# Designing a minibinder against a Campylobacter coli Fic/DOC protein

The target is a Fic/DOC family protein from Campylobacter coli, possibly just one domain: MIDKVLKFLDDGIPKNDFDRQLLASNLVGATNLIELNKKERIITLQAAKKLELNPIKGNFDYQHLKDIHKALFKDVYTWAGKDRMEVGLHGNFGKYAPNGTITNFVPGKDLNVTAQQIFTWLKEDNYLTNSKDLNDFAKNLAEFARNLNALHPFREGNGRTQRIFLNELAKNAGYKLDLNLKESRLKSQPSLVVGLKAYP

The starting design is an 86-residue minibinder: SEEEQKELLKRIVREILKREFGMESDIEVIYSEEEEAFIVRVKATKDGKERKFEFDIEKETLENPEVVENLLKFVFEWRMLEAELD

Predicted starting complex, target first:
Amino acid sequence: MIDKVLKFLDDGIPKNDFDRQLLASNLVGATNLIELNKKERIITLQAAKKLELNPIKGNFDYQHLKDIHKALFKDVYTWAGKDRMEVGLHGNFGKYAPNGTITNFVPGKDLNVTAQQIFTWLKEDNYLTNSKDLNDFAKNLAEFARNLNALHPFREGNGRTQRIFLNELAKNAGYKLDLNLKESRLKSQPSLVVGLKAYP
Amino acid sequence: SEEEQKELLKRIVREILKREFGMESDIEVIYSEEEEAFIVRVKATKDGKERKFEFDIEKETLENPEVVENLLKFVFEWRMLEAELD
Repeated sequence: MIDKVLKFLDDGIPKNDFDRQLLASNLVGATNLIELNKKERIITLQAAKKLELNPIKGNFDYQHLKDIHKALFKDVYTWAGKDRMEVGLHGNFGKYAPNGTITNFVPGKDLNVTAQQIFTWLKEDNYLTNSKDLNDFAKNLAEFARNLNALHPFREGNGRTQRIFLNELAKNAGYKLDLNLKESRLKSQPSLVVGLKAYP
Repeated sequence: SEEEQKELLKRIVREILKREFGMESDIEVIYSEEEEAFIVRVKATKDGKERKFEFDIEKETLENPEVVENLLKFVFEWRMLEAELD
């Protein structure tokens, strides 16, 4: 069975079991999804800024990814730092794309095996430090990032967690990756700064 | 030139959105001297549904268009699939 993530913010009332469980697991006192999303955004933005200044020390393995997620969400959700399998979401998992299609991610039951494959590849590539130049690094980083996104291990917050992990991975390899959030000039949404260069 | 870089960036973004996501797009690119970055504003459409988003590409990064292409492939996938503002 495909477990679909449906986020409906029209009136903030959950319309399915996934959203009801999401709301029930919040630590911010939210009573509807609109309030939850607002508080989650504020708290996690602040947590992400703190992590930029004081990164989590880790070995760039699957546990390191979970530790980043925990740091971002520990004040928002009871399941912070736990993957979908750990919270009982063992089946198929997908999200609606803006074009109206459903994109499928690694099923919960397959997370540990698939994560082991992805992070073993990263370790064997010496955490992307074997890249020959900037173009080669960008290709290798993109391959890892696409696999990590397909893994999609958490119920929510995968993008924010992955962004931080990728930034630290790049820094360790001698590259400055900018995937930084900043205030949007459009007022209605945050903007993302994208860049990559070798450290001087 | 700056104008050539803007047109290149529009082409890269349009091609990724069309090829990878099946979306038509209207793209505005503005250069910010203060931030040394190109501000990219996108209006993307598929099946009558519209999405607007903004991102910046650092000027130095665009000097290597293959790097931009590789970054945007996963950045757009990430933003489109996550359905979150960050």

The binder's third strand pairs with target L192 and V194, while its third helix lies across that strand and the target helix carrying A138, A142 and R146. Its acidic tail reaches toward target K95 and R160. All structures and binding outcomes here are computer predictions, not measurements.

Every substitution is in the binder, and each candidate is made from and compared with the incumbent, the best design so far.

## 1. F74->I and E84->Q

This pair ranks level with the starting design, which remains the incumbent. In helix 3, isoleucine keeps the phenylalanine's contacts with target A142 and A145 but misses R146 and L179. In the tail, glutamine trades a salt bridge to target R160 for hydrogen bonds to H152 and R163. Losses and gains may be cancelling.

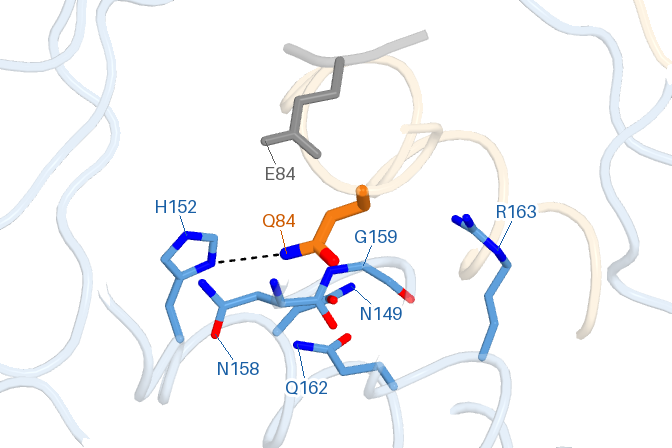
E84->Q near target H152, N158, G159 and R163, with the old binder laid onto the new pose (old side chain gray, new orange, target blue). Here and below, any dashes link polar atoms that lie close in one sampled model; the text counts only contacts that most of the models share.

## 2. L71->M and E84->K

The calculation disfavors this candidate. Methionine in helix 3 meets the same target residues as leucine, V194, G195 and L196. Lysine at 84 loses the salt bridge to target R160 and only grazes N37 and E156. Reversing charge near an arginine is a plausible cost, but the substitutions are not separated.

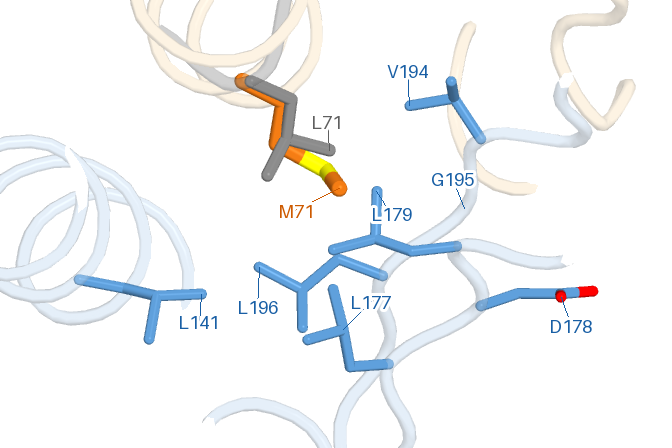
L71->M beside target V194, G195 and L196.

## 3. E60->N and F74->L

Together these give a predicted loss. Asparagine in helix 2 gives up the salt bridge to target K197. Leucine at 74 retains only target A145 from the ring's broad footprint, and binder L71 loses its hold on target G195 and L196. Either substitution could be responsible.

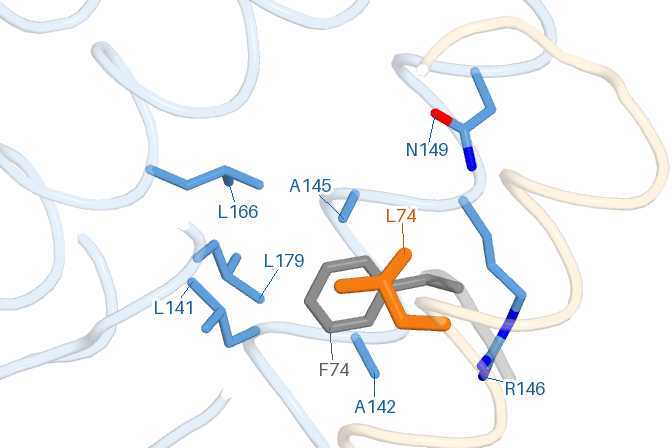
F74->L near target A142, A145, R146 and L179.

## 4. F53->Y

Predicted binding is essentially unchanged. The phenylalanine in strand 3 has no lasting target contact, and tyrosine merely brushes target L186, so the added hydroxyl apparently has little to work with.

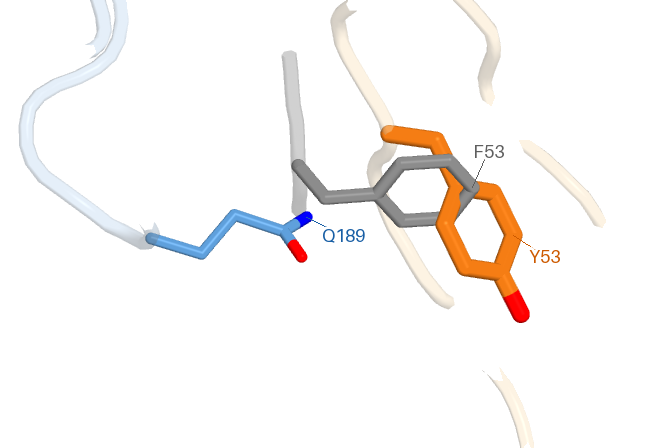
F53->Y near target Q189.

## 5. F74->R

This substitution is expected to reduce affinity sharply. The ring lies against target A142, A145, R146 and L179, whereas arginine leaves no reliably placed complex to inspect. Burying a charge on a largely nonpolar patch, next to another arginine, is the likely problem.

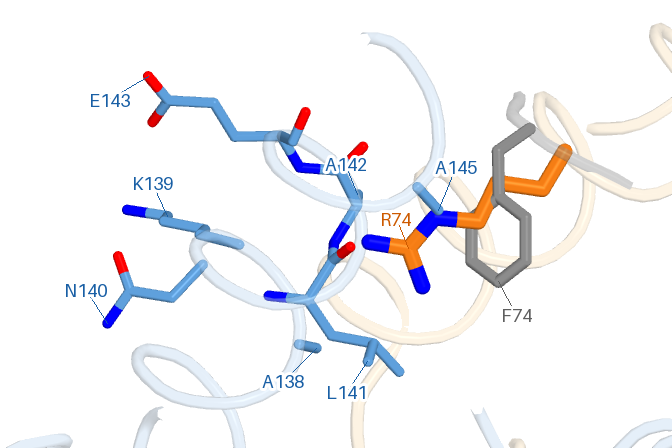
F74->R laid onto the earlier pose, near target L141, A142 and A145.

## 6. E66->K

The ranking hardly moves. Both side chains in helix 3 only skim target N135, which suggests a rim position where charge matters little.

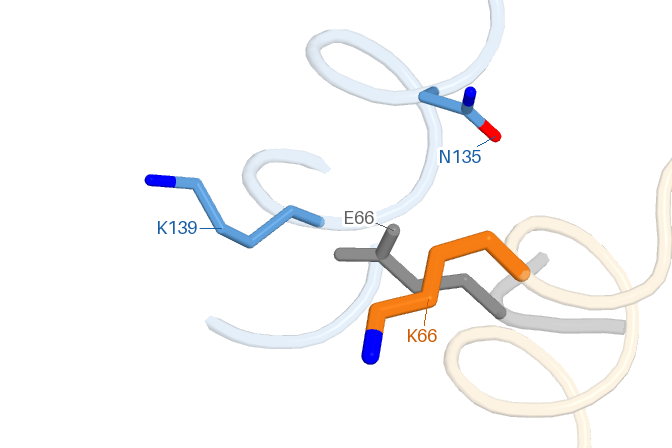
E66->K near target N135 and K139.

## 7. D56->L and M80->L

This candidate ranks better and becomes the incumbent. Position 56 in strand 3 keeps its backbone hydrogen bonds to target L192 and V194 and its contact with V193, a valine that should suit leucine better than aspartate. At the end of helix 3, L80 rests more lightly on target P98 than methionine did.

Binder E54 also gains a hydrogen bond to target S191, and binder R79 one to the backbone of target P190. Neither substitution can be credited alone.

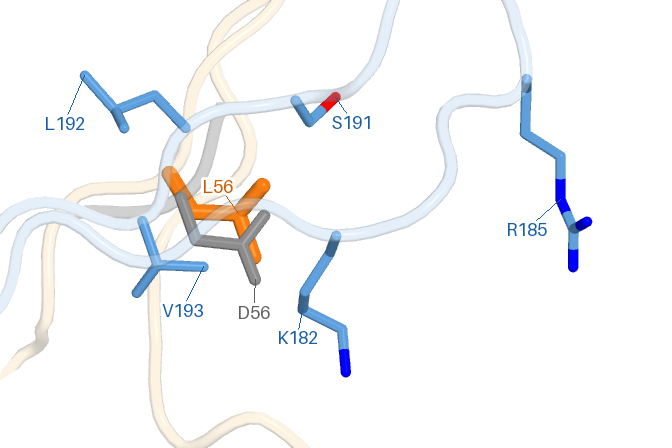
D56->L beside target S191, L192 and V193.

## 8. E66->P

The calculation sees no real difference. Proline loosens the glutamate's contact with target N135. It often disrupts helices, but this position, early in helix 3, seems to accommodate it.

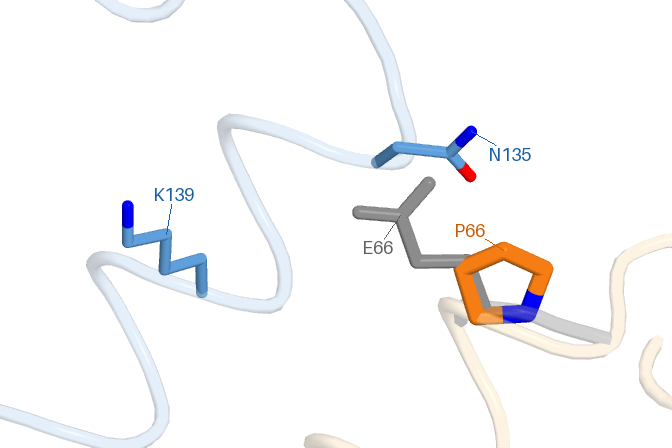
E66->P near target N135 and K139.

## 9. F53->L and E77->K

These substitutions are predicted to diminish binding. Leucine drops the ring's faint contacts with target L186 and Q189. In helix 3, lysine loses the glutamate's packing and salt bridge with target R146. The broken charge pair is the likelier cause, although it is not isolated.

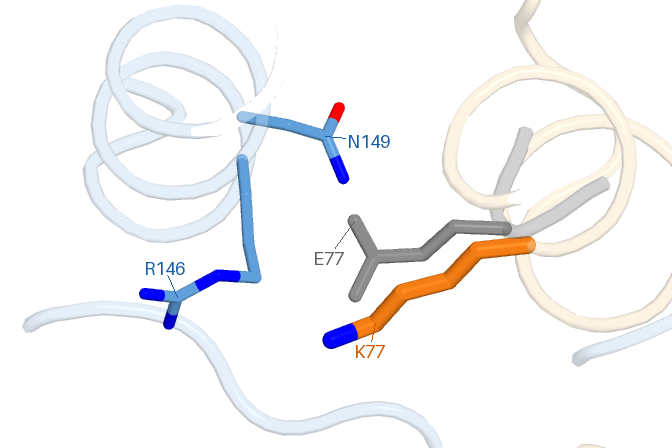
E77->K near target R146 and N149.

## 10. L85->F and D86->F

The result is a predicted tie. Tail position 85 makes no sustained target contact with either side chain, while F86 exchanges a salt bridge with target R163 for a glancing touch. Neither ring finds a firm seat, and the lost charge pair has no evident net cost.

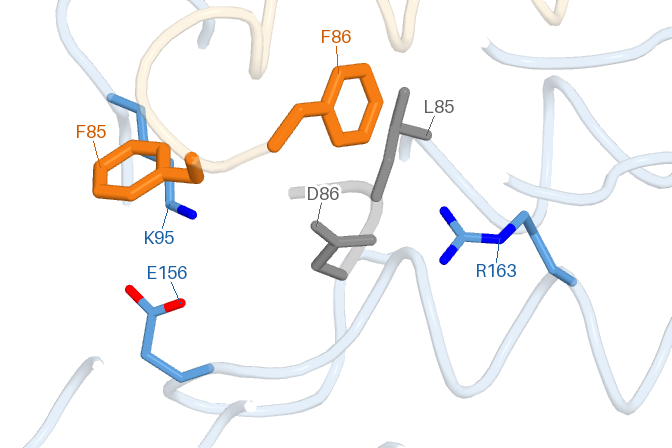
L85->F and D86->F near target K95, E156 and R163, with the old binder laid onto the new pose.

## 11. R79->Y

The calculation favors tyrosine, and it joins L56 and L80 in the new incumbent. Arginine in helix 3 hydrogen-bonds to the backbone of target P190. Tyrosine keeps that bond, adds one to the backbone of target L192, and packs against that leucine. The gain probably comes from combining a nonpolar ring with a hydroxyl that can satisfy exposed backbone.

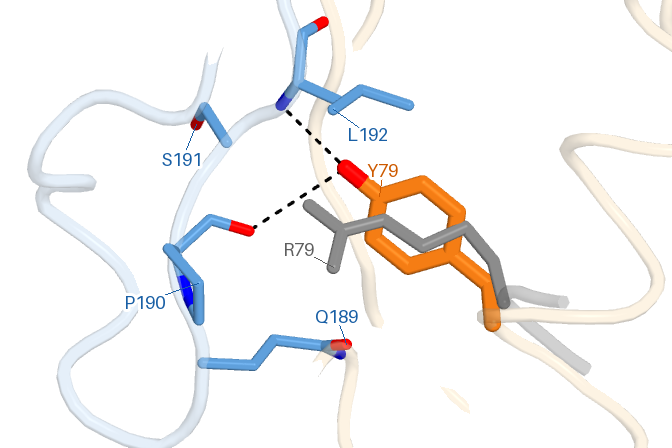
R79->Y beside target P190, S191 and L192.

## 12. E66->G and L80->R

The pair ranks worse. Glycine, like glutamate, only just reaches target N135. Arginine shifts position 80 from light contact with target A97 and P98 to light contact with T103, and binder L81 loses its backbone hydrogen bond to that threonine. Glycine might also loosen the helix, so the cause is uncertain.

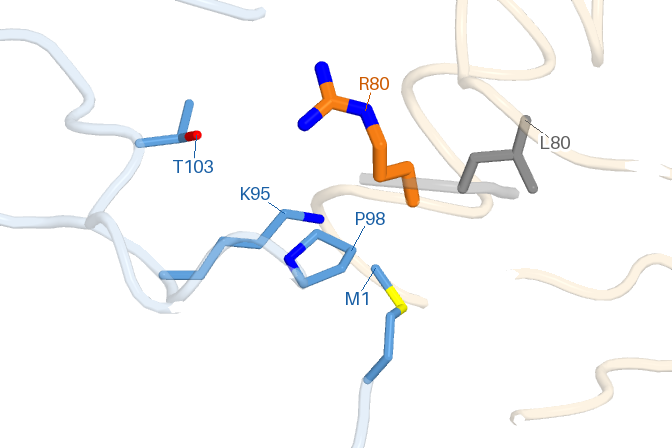
L80->R near target K95, P98 and T103.

## 13. L71->N

A large predicted loss follows. Leucine nestles against target V194 and L196, but with asparagine the binder has no dependable modelled position. The amide is similar in size, so the likely trouble is burying a polar group among nonpolar side chains.

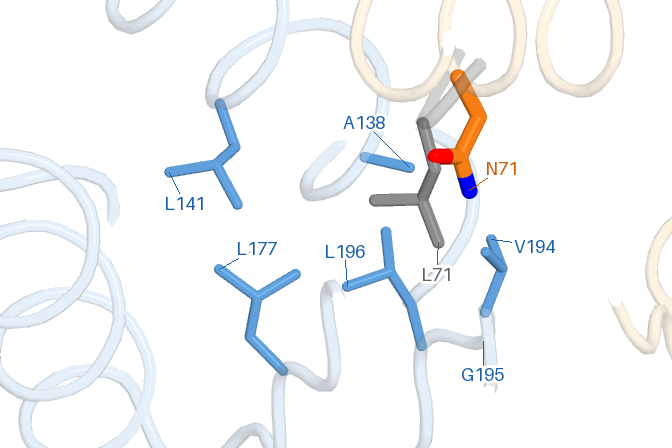
L71->N near target L141, V194 and L196.

## 14. E82->L

This candidate ranks alongside the incumbent. Just past helix 3, leucine abandons the salt bridge to target K95 and leans on F105 and N149. Binder E84 takes over the bridge to target K95, so the acidic tail may be compensating.

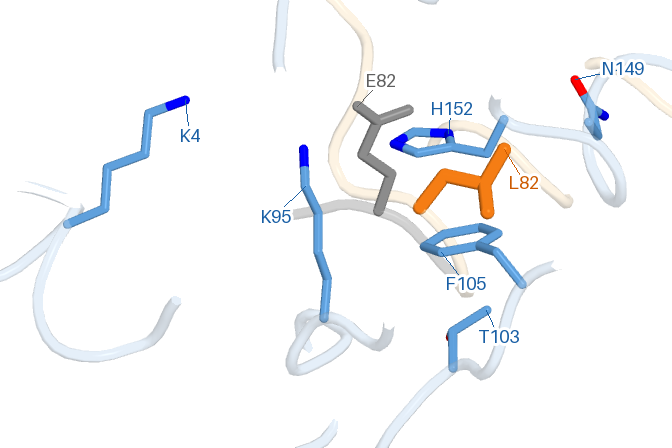
E82->L near target K95, F105 and N149.

## 15. R51->Q and D86->F

Expected affinity stays about the same. Glutamine in strand 3 weakens the contact with target P98. The terminal phenylalanine leaves the aspartate's hydrogen bonds to target N158 and R160 and settles against R163, L181 and P190. New packing may offset the lost polar contacts.

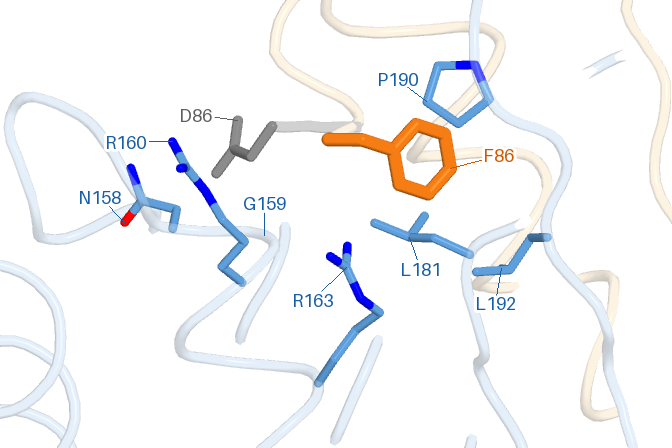
D86->F near target R160, R163, L181 and P190.

## 16. E58->A and V75->R

The calculation strongly disfavors this pair. In strand 3, alanine removes a like-charge approach to target D178, but also the packing there and the backbone pairing with V194. In helix 3, arginine still meets target V194, as valine did, but brings a charge against L179 and close to R163. Binder E20 and E77 both lose their salt bridges to target R146. Weaker strand pairing and a misplaced charge could each contribute.

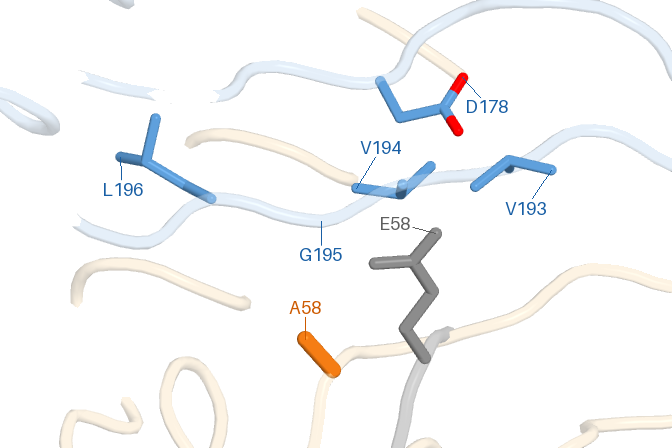
E58->A beside target D178, V194 and G195.

## 17. L71->D

Aspartate ranks far worse. The leucine's contacts with target V194 and L196 give way to a complex too uncertain to interpret. As with asparagine, the patch probably cannot repay the cost of stripping water from a polar group.

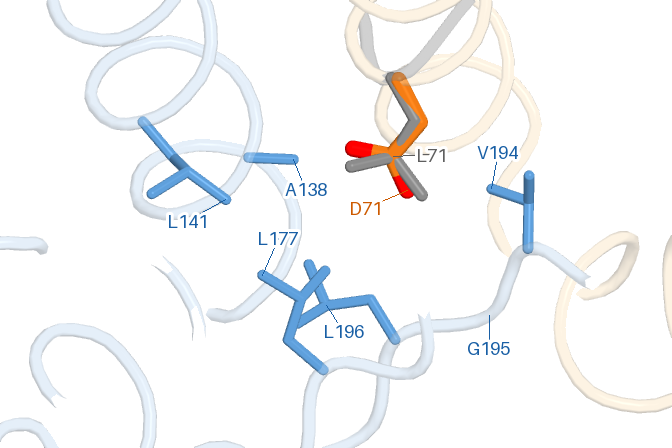
L71->D laid onto the earlier pose, near target L141, V194 and L196.

## 18. E77->D and L85->F

This combination is predicted to boost binding and becomes the incumbent. Aspartate keeps the salt bridge to target R146, though not the packing there or the hydrogen bond to N149, and binder K73 now rests against that arginine. Position 85 moves its backbone hydrogen bond from target R163 to target R41, and its ring packs on R163, L181 and P190.

That packing may explain the gain, but it is not isolated, and F85 found no such seat beside F86 in candidate 10.

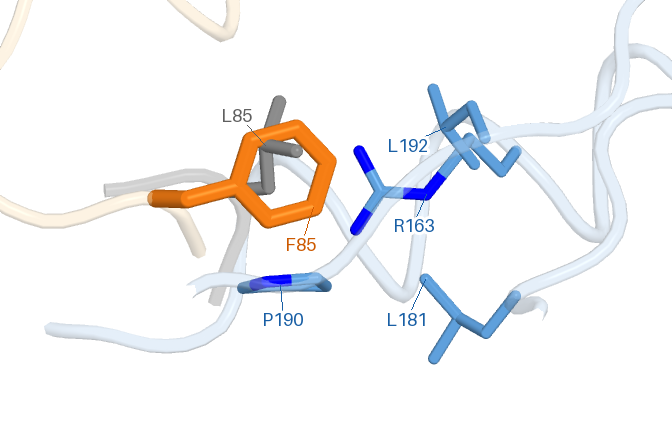
L85->F against target R163, L181 and P190.

## The final design

The best design carries D56->L, E77->D, R79->Y, M80->L and L85->F. It ranks far better than the start, and its interface is predicted with confidence.

Its sequence is: SEEEQKELLKRIVREILKREFGMESDIEVIYSEEEEAFIVRVKATKDGKERKFEFLIEKETLENPEVVENLLKFVFDWYLLEAEFD

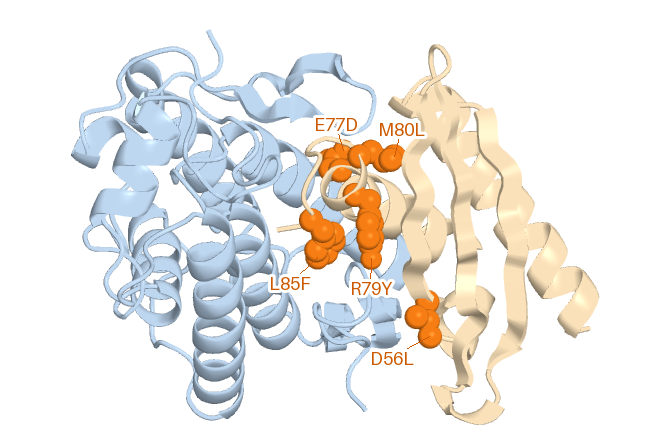
The final complex, with the target pale blue, the binder pale orange and the side chains that differ from the start as orange spheres.

## What this target wants

The predictions favor a nonpolar core on binder helix 3. Keep leucine at 71 against target V194 and L196, and a bulky hydrophobe, preferably phenylalanine, at 74 against target A142 and A145. Avoid polar residues at 71 and arginine at 74, and probably at 75 too. Binder V67 and W78 extend this core, though neither is varied here.

Beside it, preserve the backbone pairing of binder 56 and 58 with target L192 and V194. Tyrosine at 79, which both packs and hydrogen-bonds along that strand, is the one individually demonstrated predicted gain. Leucines at 56 and 80 are favored as a pair.

Paired substitutions suggest keeping acids at binder 77 and 60, facing target R146 and K197, and avoiding lysine at 77 or 84 and arginine at 80. A ring at 85 can cover target R163, L181 and P190, depending on its context. Binder positions 53, 66 and 82 appear more forgiving, each accepting a replacement with no predicted cost.